Q: The target is a UPF0033 domain-containing protein from Alphaproteobacteria: MLGYPSKLDAEQLDLDLKGLKCPITILQTKKVLREMNVGELVKVQATDPATVRDFKLLCKTGGHKLLSSSDLDGVFTFVIKKGE

The starting nanobody, numbered sequentially like the target, is: QVQLQESGGGLVQAGGSLTLSCAVSGLSFSRYQMGWFRQAPGKEREFVAAIISIFDITYYTDSVKGRFTISRDNAKNTVFLQMNSLKPEDTAVYYCAAGRYLILNGDIRASQFKYWGQGTQVTVSS

Here is the predicted structure of the unmutated complex.
């Protein structure tokens, strides 16, 4: 059974990368993930289409879990769980 | 309960300096962006400066660059705004704010801040 923290009780990290492009998007996301504890979540927003592939690769190579990936009107939203 | 309390405002002559303080309680200081906004009579609240505590990244609106410095003291849970070379145009109520967004593109807006102080008046006279 998958459980997320309650939205009422948890502080969520949000990372706004709208308007930024590769490689800045990847570098800033790596920096945030480095400072996070294992199991924590960050929601990332971006507008660079390259982030769709780049964040999948980042999570795979860095051992993080990409819990969701969506596109709404050119704003991509990713939820990433910090791995070991 | 999250509480933000500004202090350090007052009346100062043009060219003078003031230090504003914002005491913060009820939140995990390292996980928030902290900011200063100001509102002059008849104007909308505008961004002044922000600090993203986890990364020590700072942002300033163009009109205060080189004159104002935002800083923090994590042990005291306090954010500061050092204001130098003050001008009459800096006259405003200054608000401390805290938000959960880590805004790394520099587009800092009041809507991104959830918690606000009551404000402290800064008046710069000739």
């Amino acid at each position: 059974m998958l459980g997320y923290p309650s939205k009422l009780d948890a502080e969520q990290l949000d990372l706004d990368l709208k308007g930024l492009k590769c490689p800045i998007t990847i570098l800033q996301t790596k920096k945030v993930l480095r400072e996070m504890n294992v199991g924590e979540l960050v929601k990332v927003q971006a507008t660079d289409p390259a982030t769709v592939r780049d964040f999948k690769l980042l999570c795979k190579t860095g051992g993080h879990k990409l819990l969701s990936s969506s596109d709404l009107d050119g704003v991509f939203t990713f939820v990433i769980k910090k791995g070991e | 309960q999250v509480q933000l309390q500004e202090s350090g405002g007052g009346l100062v002559q043009a060219g003078g300096s003031l230090t504003l303080s914002c005491a913060v309680s009820g939140l995990s200081f390292s996980r928030y962006q902290m900011g200063w906004f100001r509102q002059a009579p008849g104007k909308e609240r505008e961004f002044v400066a922000a600090i993203i505590s986890i990364f020590d990244i700072t942002y300033y609106t163009d009109s205060v660059k080189g004159r104002f410095t935002i800083s923090r003291d994590n042990a005291k849970n306090t954010v500061f705004l050092q204001m130098n070379s003050l001008k009459p145009e800096d006259t405003a109520v200054y608000y401390c704010a805290a938000g959960r967004y880590l805004i790394l593109n520099g587009d800092i807006r009041a809507s991104q801040f959830k918690y606000w102080g009551q404000g402290t008046q800064v008046t710069v006279s000739s």

All structures and binding outcomes here come from computation, not measurement.

The first mutant is Arg100Tyr + Leu102Asp + Asn105Tyr, in the binder's CDR3. The starting parent has no reliable pose, so its contacts are unknown. Is this a predicted improvement?

A: No, a step backward. The mutant also lacks a reliable pose, leaving no contacts to explain why.

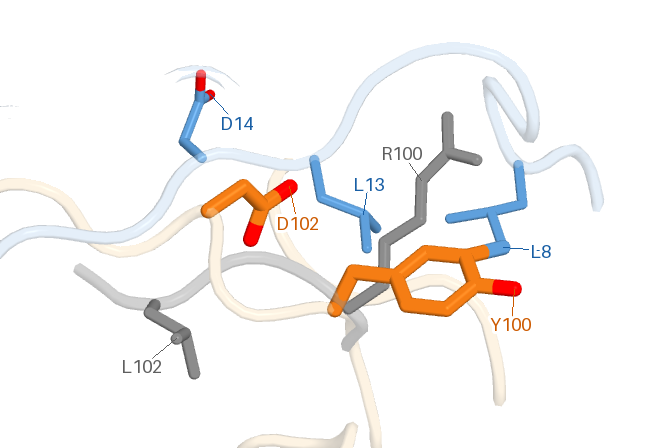
Leu102Asp and Arg100Tyr near target Leu8, Leu13 and Asp14, with the old binder overlaid on the new pose, old side chains gray, new ones orange and target residues blue. In every panel, a dashed line is a polar contact in that particular model; the text goes by what most predictions agree on, which may be fewer bonds.

Q: Does Tyr101His, in the same loop, push predicted affinity up or down?

A: Neither, it seems. His101 rests against target Asp14 and hydrogen-bonds to it, but the parent stays.

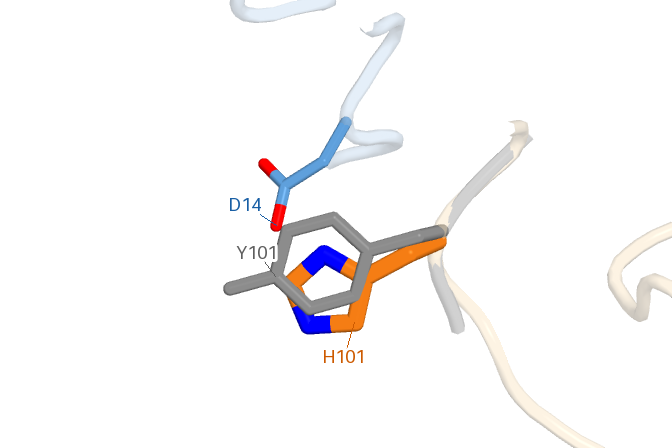
Tyr101His with target Asp14.

Q: In which direction does Ile54Thr, in CDR2, push predicted binding?

A: Downward. Neither design settles into a trustworthy pose, so the cause is unclear.

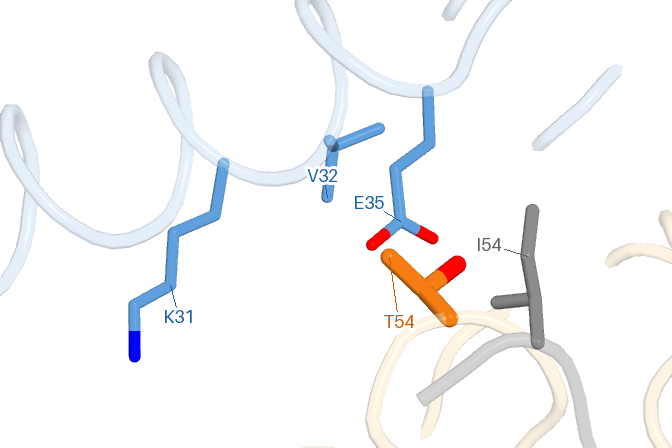
Ile54Thr with target Lys31, Val32 and Glu35.

Q: Should Ile103Thr, in CDR3, count as a predicted gain in binding?

A: Yes, a large one, and it becomes the parent. A credible pose appears, with CDR3 along the target strand carrying Asp14 and Asp16. Thr103 only grazes Asp16, so the smaller, polar residue may help by letting the loop settle.

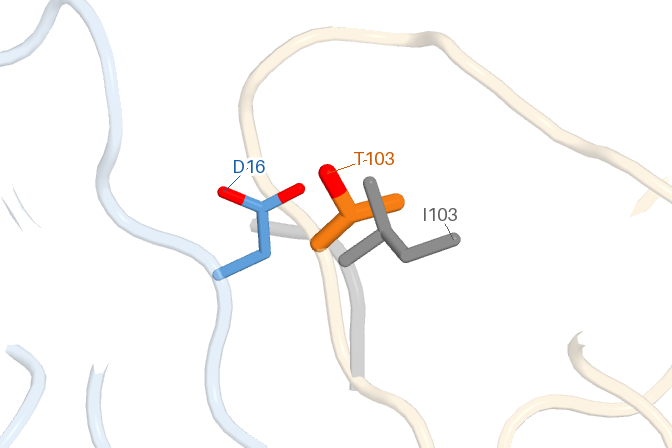
Ile103Thr with target Asp16.

Q: Binder Leu102 lies against target Leu13 and makes backbone hydrogen bonds with Asp14 and Asp16. Does Leu102Gln lose or gain predicted affinity?

A: It loses a great deal, and the pose becomes uncertain. A polar amide probably suits the greasy surface around Leu13 poorly.

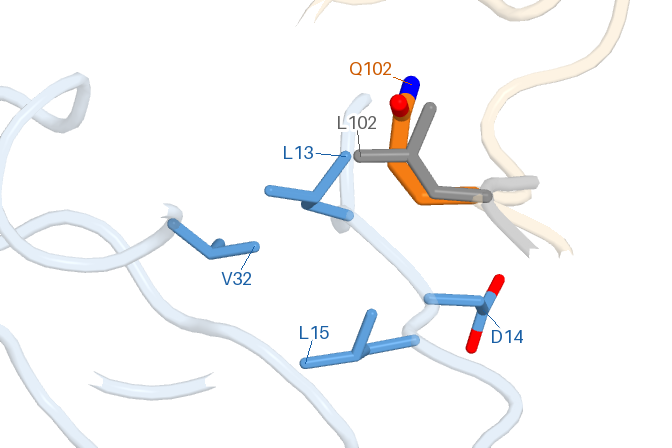
Leu102Gln with target Leu13, Asp14, Leu15 and Val32.

Q: Binder Tyr101 rests on target Asp14 and Asp16, Leu104 on Leu20 and Gln28, and both Tyr101 and Asn105 hydrogen-bond to Asp16. Is Tyr101Leu + Leu104Lys + Asn105Tyr tolerated without predicted loss?

A: No, the loss is large, and no dependable pose remains. Changing both partners of Asp16 while putting a charge beside Leu20 could explain it, though no single swap can be blamed.

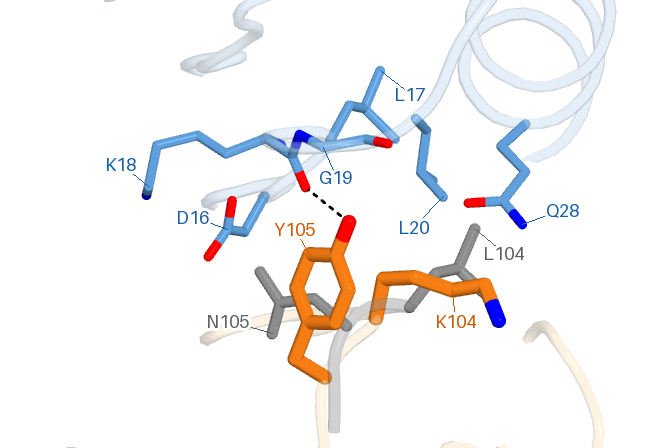
Asn105Tyr and Leu104Lys with target Asp16, Lys18, Leu20 and Gln28.

Q: Is Asn105Phe alone, replacing that hydrogen-bond partner of target Asp16, a predicted improvement?

A: No, a step backward. Phe105 leans on target Lys18 and Leu20, which apparently cannot make up for the lost bond.

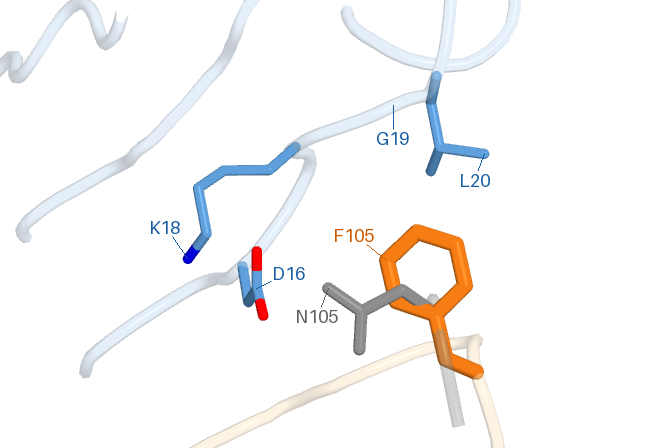
Asn105Phe with target Asp16, Lys18 and Leu20.

Q: Ser30, in CDR1, just brushes target Glu35, while Leu104 touches Leu20 and Gln28 and Asn105 bonds to Asp16. Does Ser30Arg + Leu104Ile + Asn105Ser move predicted affinity up or down?

A: Down. Arg30 forms a salt bridge with Glu35 and Ile104 keeps the leucine's contacts, but Ser105 has no lasting partner. Losing the Asp16 bond is a plausible, though unisolated, cause.

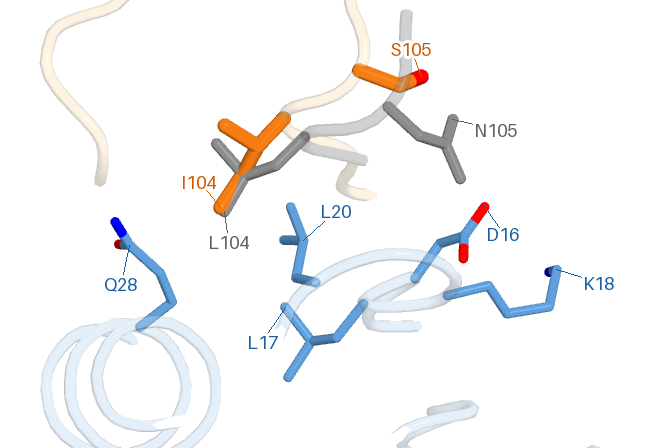
Leu104Ile and Asn105Ser with target Asp16, Leu20 and Gln28.

Q: Phe55, in CDR2, sits against target Leu15, Gln28 and Val32. Which way does Phe55Val push predicted binding?

A: Upward, and it is carried forward. Val55 touches Lys31 on the target's helix. Binder Leu104 shifts from Leu20 and Gln28 to Leu15, while Asn105 adds a backbone bond with Asp16 and contact with Leu20. Removing the ring may give CDR3 room to seat closer.

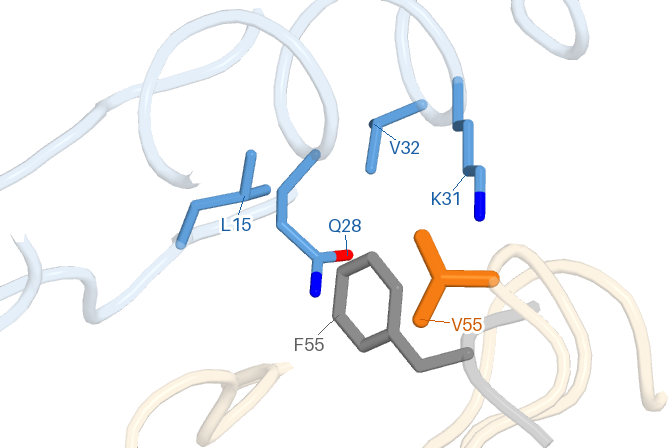
Phe55Val with target Leu15, Gln28, Lys31 and Val32.

Q: In this parent, Leu102 holds target Asp14 and Asp16 through its backbone. Is Leu102Ile a predicted gain?

A: No, a large loss. Ile102 keeps those bonds and even touches target Leu13, Leu15 and Val32. However, binder Arg31 loses its bond to Glu35, Ile54 leaves Val32, Tyr101 loses its bond to Asp16, and Arg109 nears the like-charged Lys18. Branching next to the backbone may nudge the binder out of position.

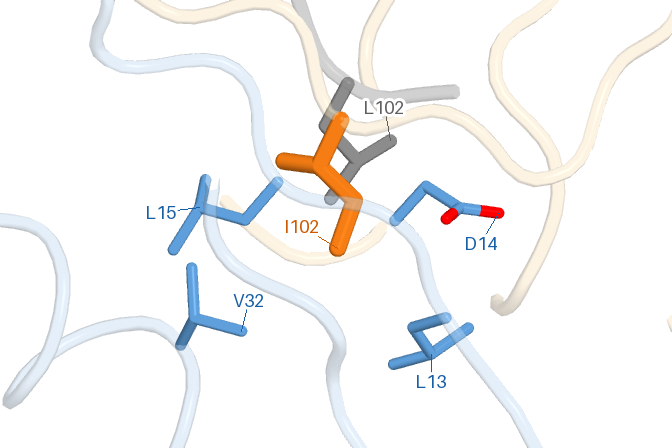
Leu102Ile with target Leu13, Asp14, Leu15 and Val32.

Q: Gly99, early in CDR3, has no lasting target contact. Does Gly99Thr lose or gain predicted affinity?

A: It loses heavily, although Thr99 makes no steady contact either. Binder Arg100 gains a salt bridge with target Glu40, but Arg31 and Ile54 lose their helix contacts and Asn105 its backbone bond with Asp16. The loop's shape probably depends on glycine's smallness or flexibility.

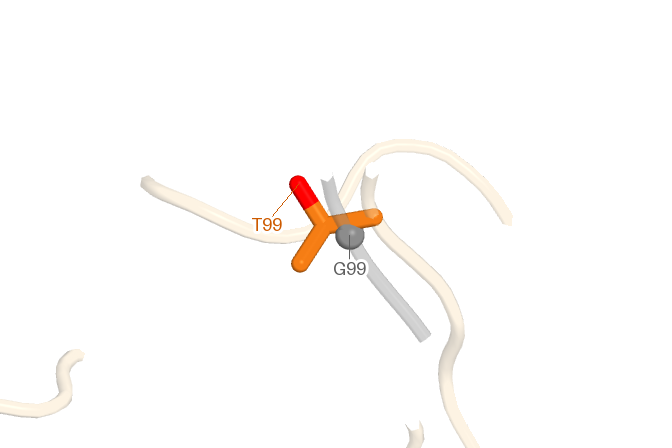
Gly99Thr, with no target residue close enough to draw.

Q: Binder Asn105 now hydrogen-bonds to target Asp16 through backbone and side chain, bonds to the Lys18 backbone and touches Leu20. Is Asn105Ile tolerated in the predictions?

A: No, affinity is expected to fall sharply. Ile105 merely rests on Asp16 and Lys18, with all those bonds gone. As with phenylalanine, hydrophobic contact seems a poor substitute for the amide.

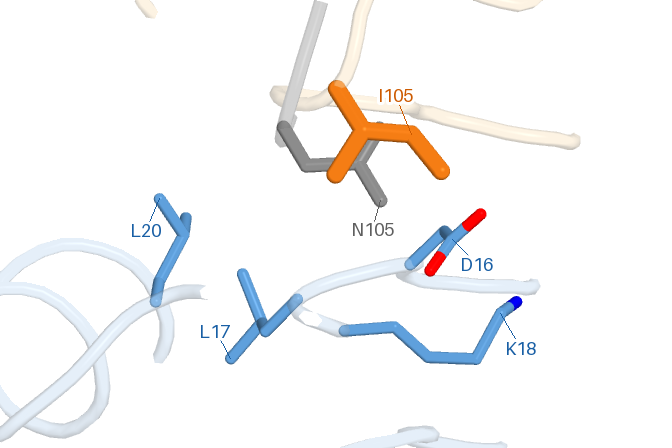
Asn105Ile with target Asp16, Lys18 and Leu20.

Q: Leu102 pairs with the backbone of target Asp14 and Asp16, while Asp107 and Ile108, also in CDR3, have no steady contacts. Is Leu102Phe + Asp107Asn + Ile108Val a predicted improvement?

A: Yes, and it becomes the parent. Phe102 keeps the pairing and covers target Leu13 and Leu15, while Asn107 and Val108 stay free. Binder Arg100 gains a salt bridge with Glu40, and Lys114 and Tyr115 engage Glu11. The ring may fill the hydrophobic patch well, but the three swaps share the credit.

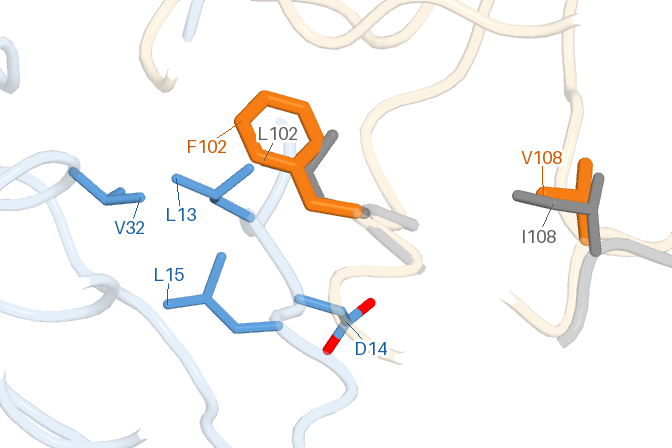
Leu102Phe and Ile108Val with target Leu13, Asp14, Leu15 and Val32.

Q: Gln112, late in CDR3, has no steady target contact. Does Gln112Asp send predicted affinity up or down?

A: Neither, apparently. Asp112 also finds no partner, so the parent stays.

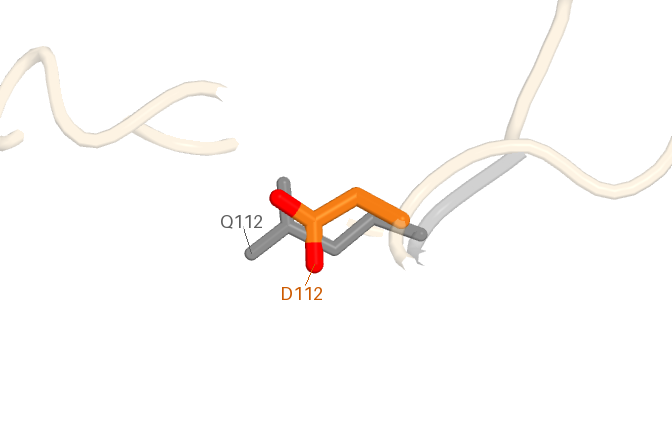
Gln112Asp, with no target residue close enough to draw.

Q: Gln33, in CDR1, makes no lasting contact with the target. In which direction does Gln33Met push predicted binding?

A: Nowhere; it stays about level. Met33 is no more engaged, and the swap is dropped.

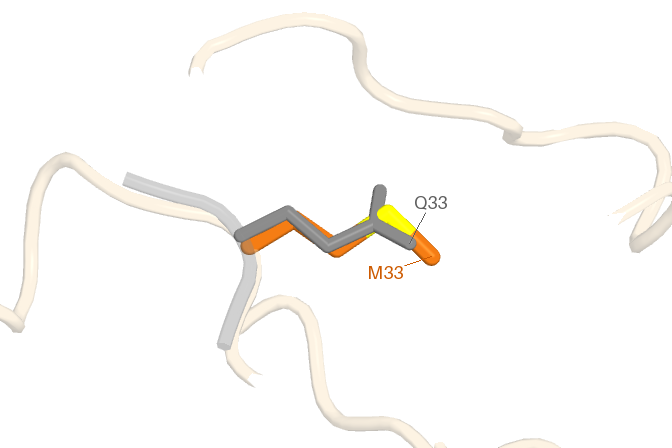
Gln33Met, with no target residue close enough to draw.

Q: Binder Arg100 touches target Glu11 and Leu13, bonds to the backbones of Glu11 and Asp14, and forms a salt bridge with Glu40. Should Arg100Asn count as a predicted gain?

A: No, it is a large loss. Asn100 keeps the Asp14 pairing and bonds to the Gln12 backbone, but the salt bridge disappears, and binder Tyr32 and Lys114 release Glu11. This acidic area seems to want arginine's reach and charge.

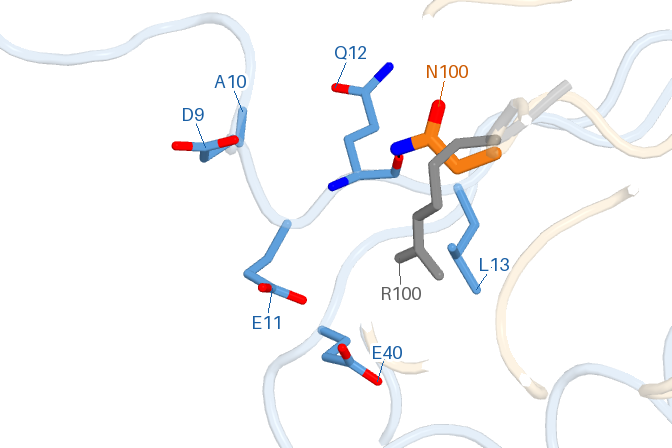
Arg100Asn with target Glu11, Gln12, Leu13 and Glu40.

Q: Phe29, in CDR1, has no steady target contact. Does Phe29Ile lose or gain predicted affinity?

A: It gains, and joins the parent. Ile29 does not engage the target either, so contacts offer no explanation.

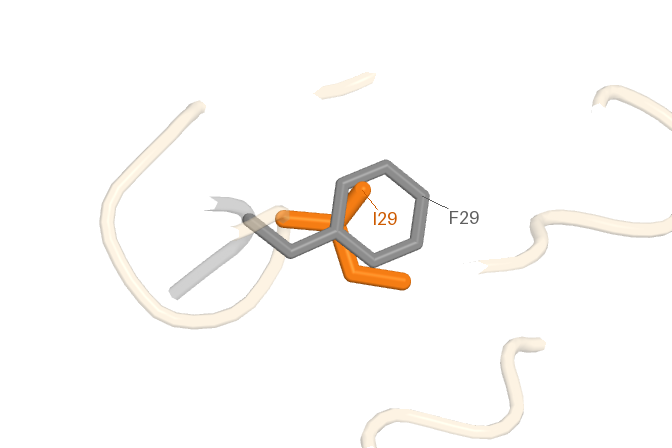
Phe29Ile, with no target residue close enough to draw.

Q: Binder Phe102 covers target Leu13 and Leu15, Leu104 touches Leu15 and Leu17, and Asn105 bonds to Asp16 and Lys18. Is Phe102Leu + Leu104Asp + Asn105Ser tolerated without predicted loss?

A: No, the loss is large and the pose becomes unreliable. Earlier parents managed with Leu102, so a charge among the target's leucines and the missing amide are likelier causes, though neither is isolated.

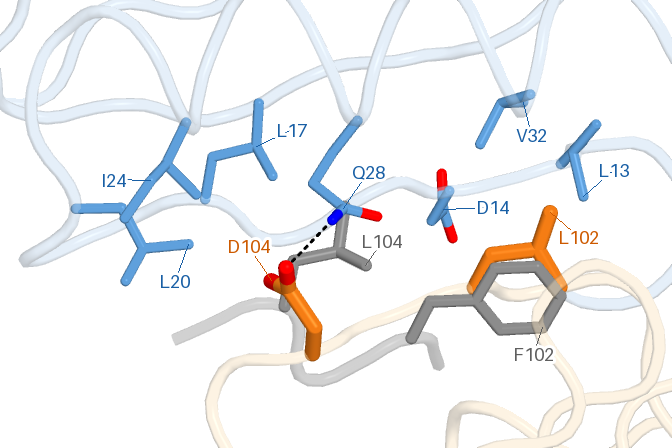
Phe102Leu and Leu104Asp with target Leu13, Leu17, Leu20 and Gln28.

Q: Which design comes out best overall?

A: The one carrying Phe29Ile + Phe55Val + Leu102Phe + Ile103Thr + Asp107Asn + Ile108Val. It has a confident modelled interface and is predicted to bind far better than the start: QVQLQESGGGLVQAGGSLTLSCAVSGLSISRYQMGWFRQAPGKEREFVAAIISIVDITYYTDSVKGRFTISRDNAKNTVFLQMNSLKPEDTAVYYCAAGRYFTLNGNVRASQFKYWGQGTQVTVSS

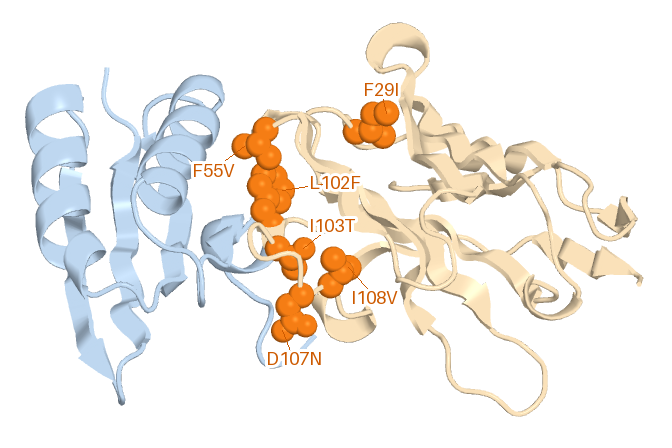
The final complex, target pale blue and binder pale orange, with side chains that differ from the start as orange spheres.

Q: What does this target want from a binder?

A: The predictions favor a CDR3 that pairs its backbone with target Asp14 and Asp16, using binder positions 100, 102, 104 and 105. They favor arginine at 100 for Glu40, tyrosine at 101 over the two aspartates, phenylalanine or leucine at 102 and leucine at 104 for the strand's leucines, and asparagine at 105 for Asp16 and the Lys18 backbone.

Around that core, binder Arg31 engages target Glu35 and Glu40, Tyr32 bonds to Glu11, and Ile54 and the compact Val55 rest on the helix. Ile29, Gly99 and Thr103 are favored despite little or no direct contact.

The predictions disfavor threonine at 99, a short neutral residue at 100, glutamine or isoleucine at 102, and hydrophobic replacements at 105. Charges at 104 also look risky, though they appear only in combined swaps. Extra contacts are no bargain when they cost the hydrogen bonds to target Asp16.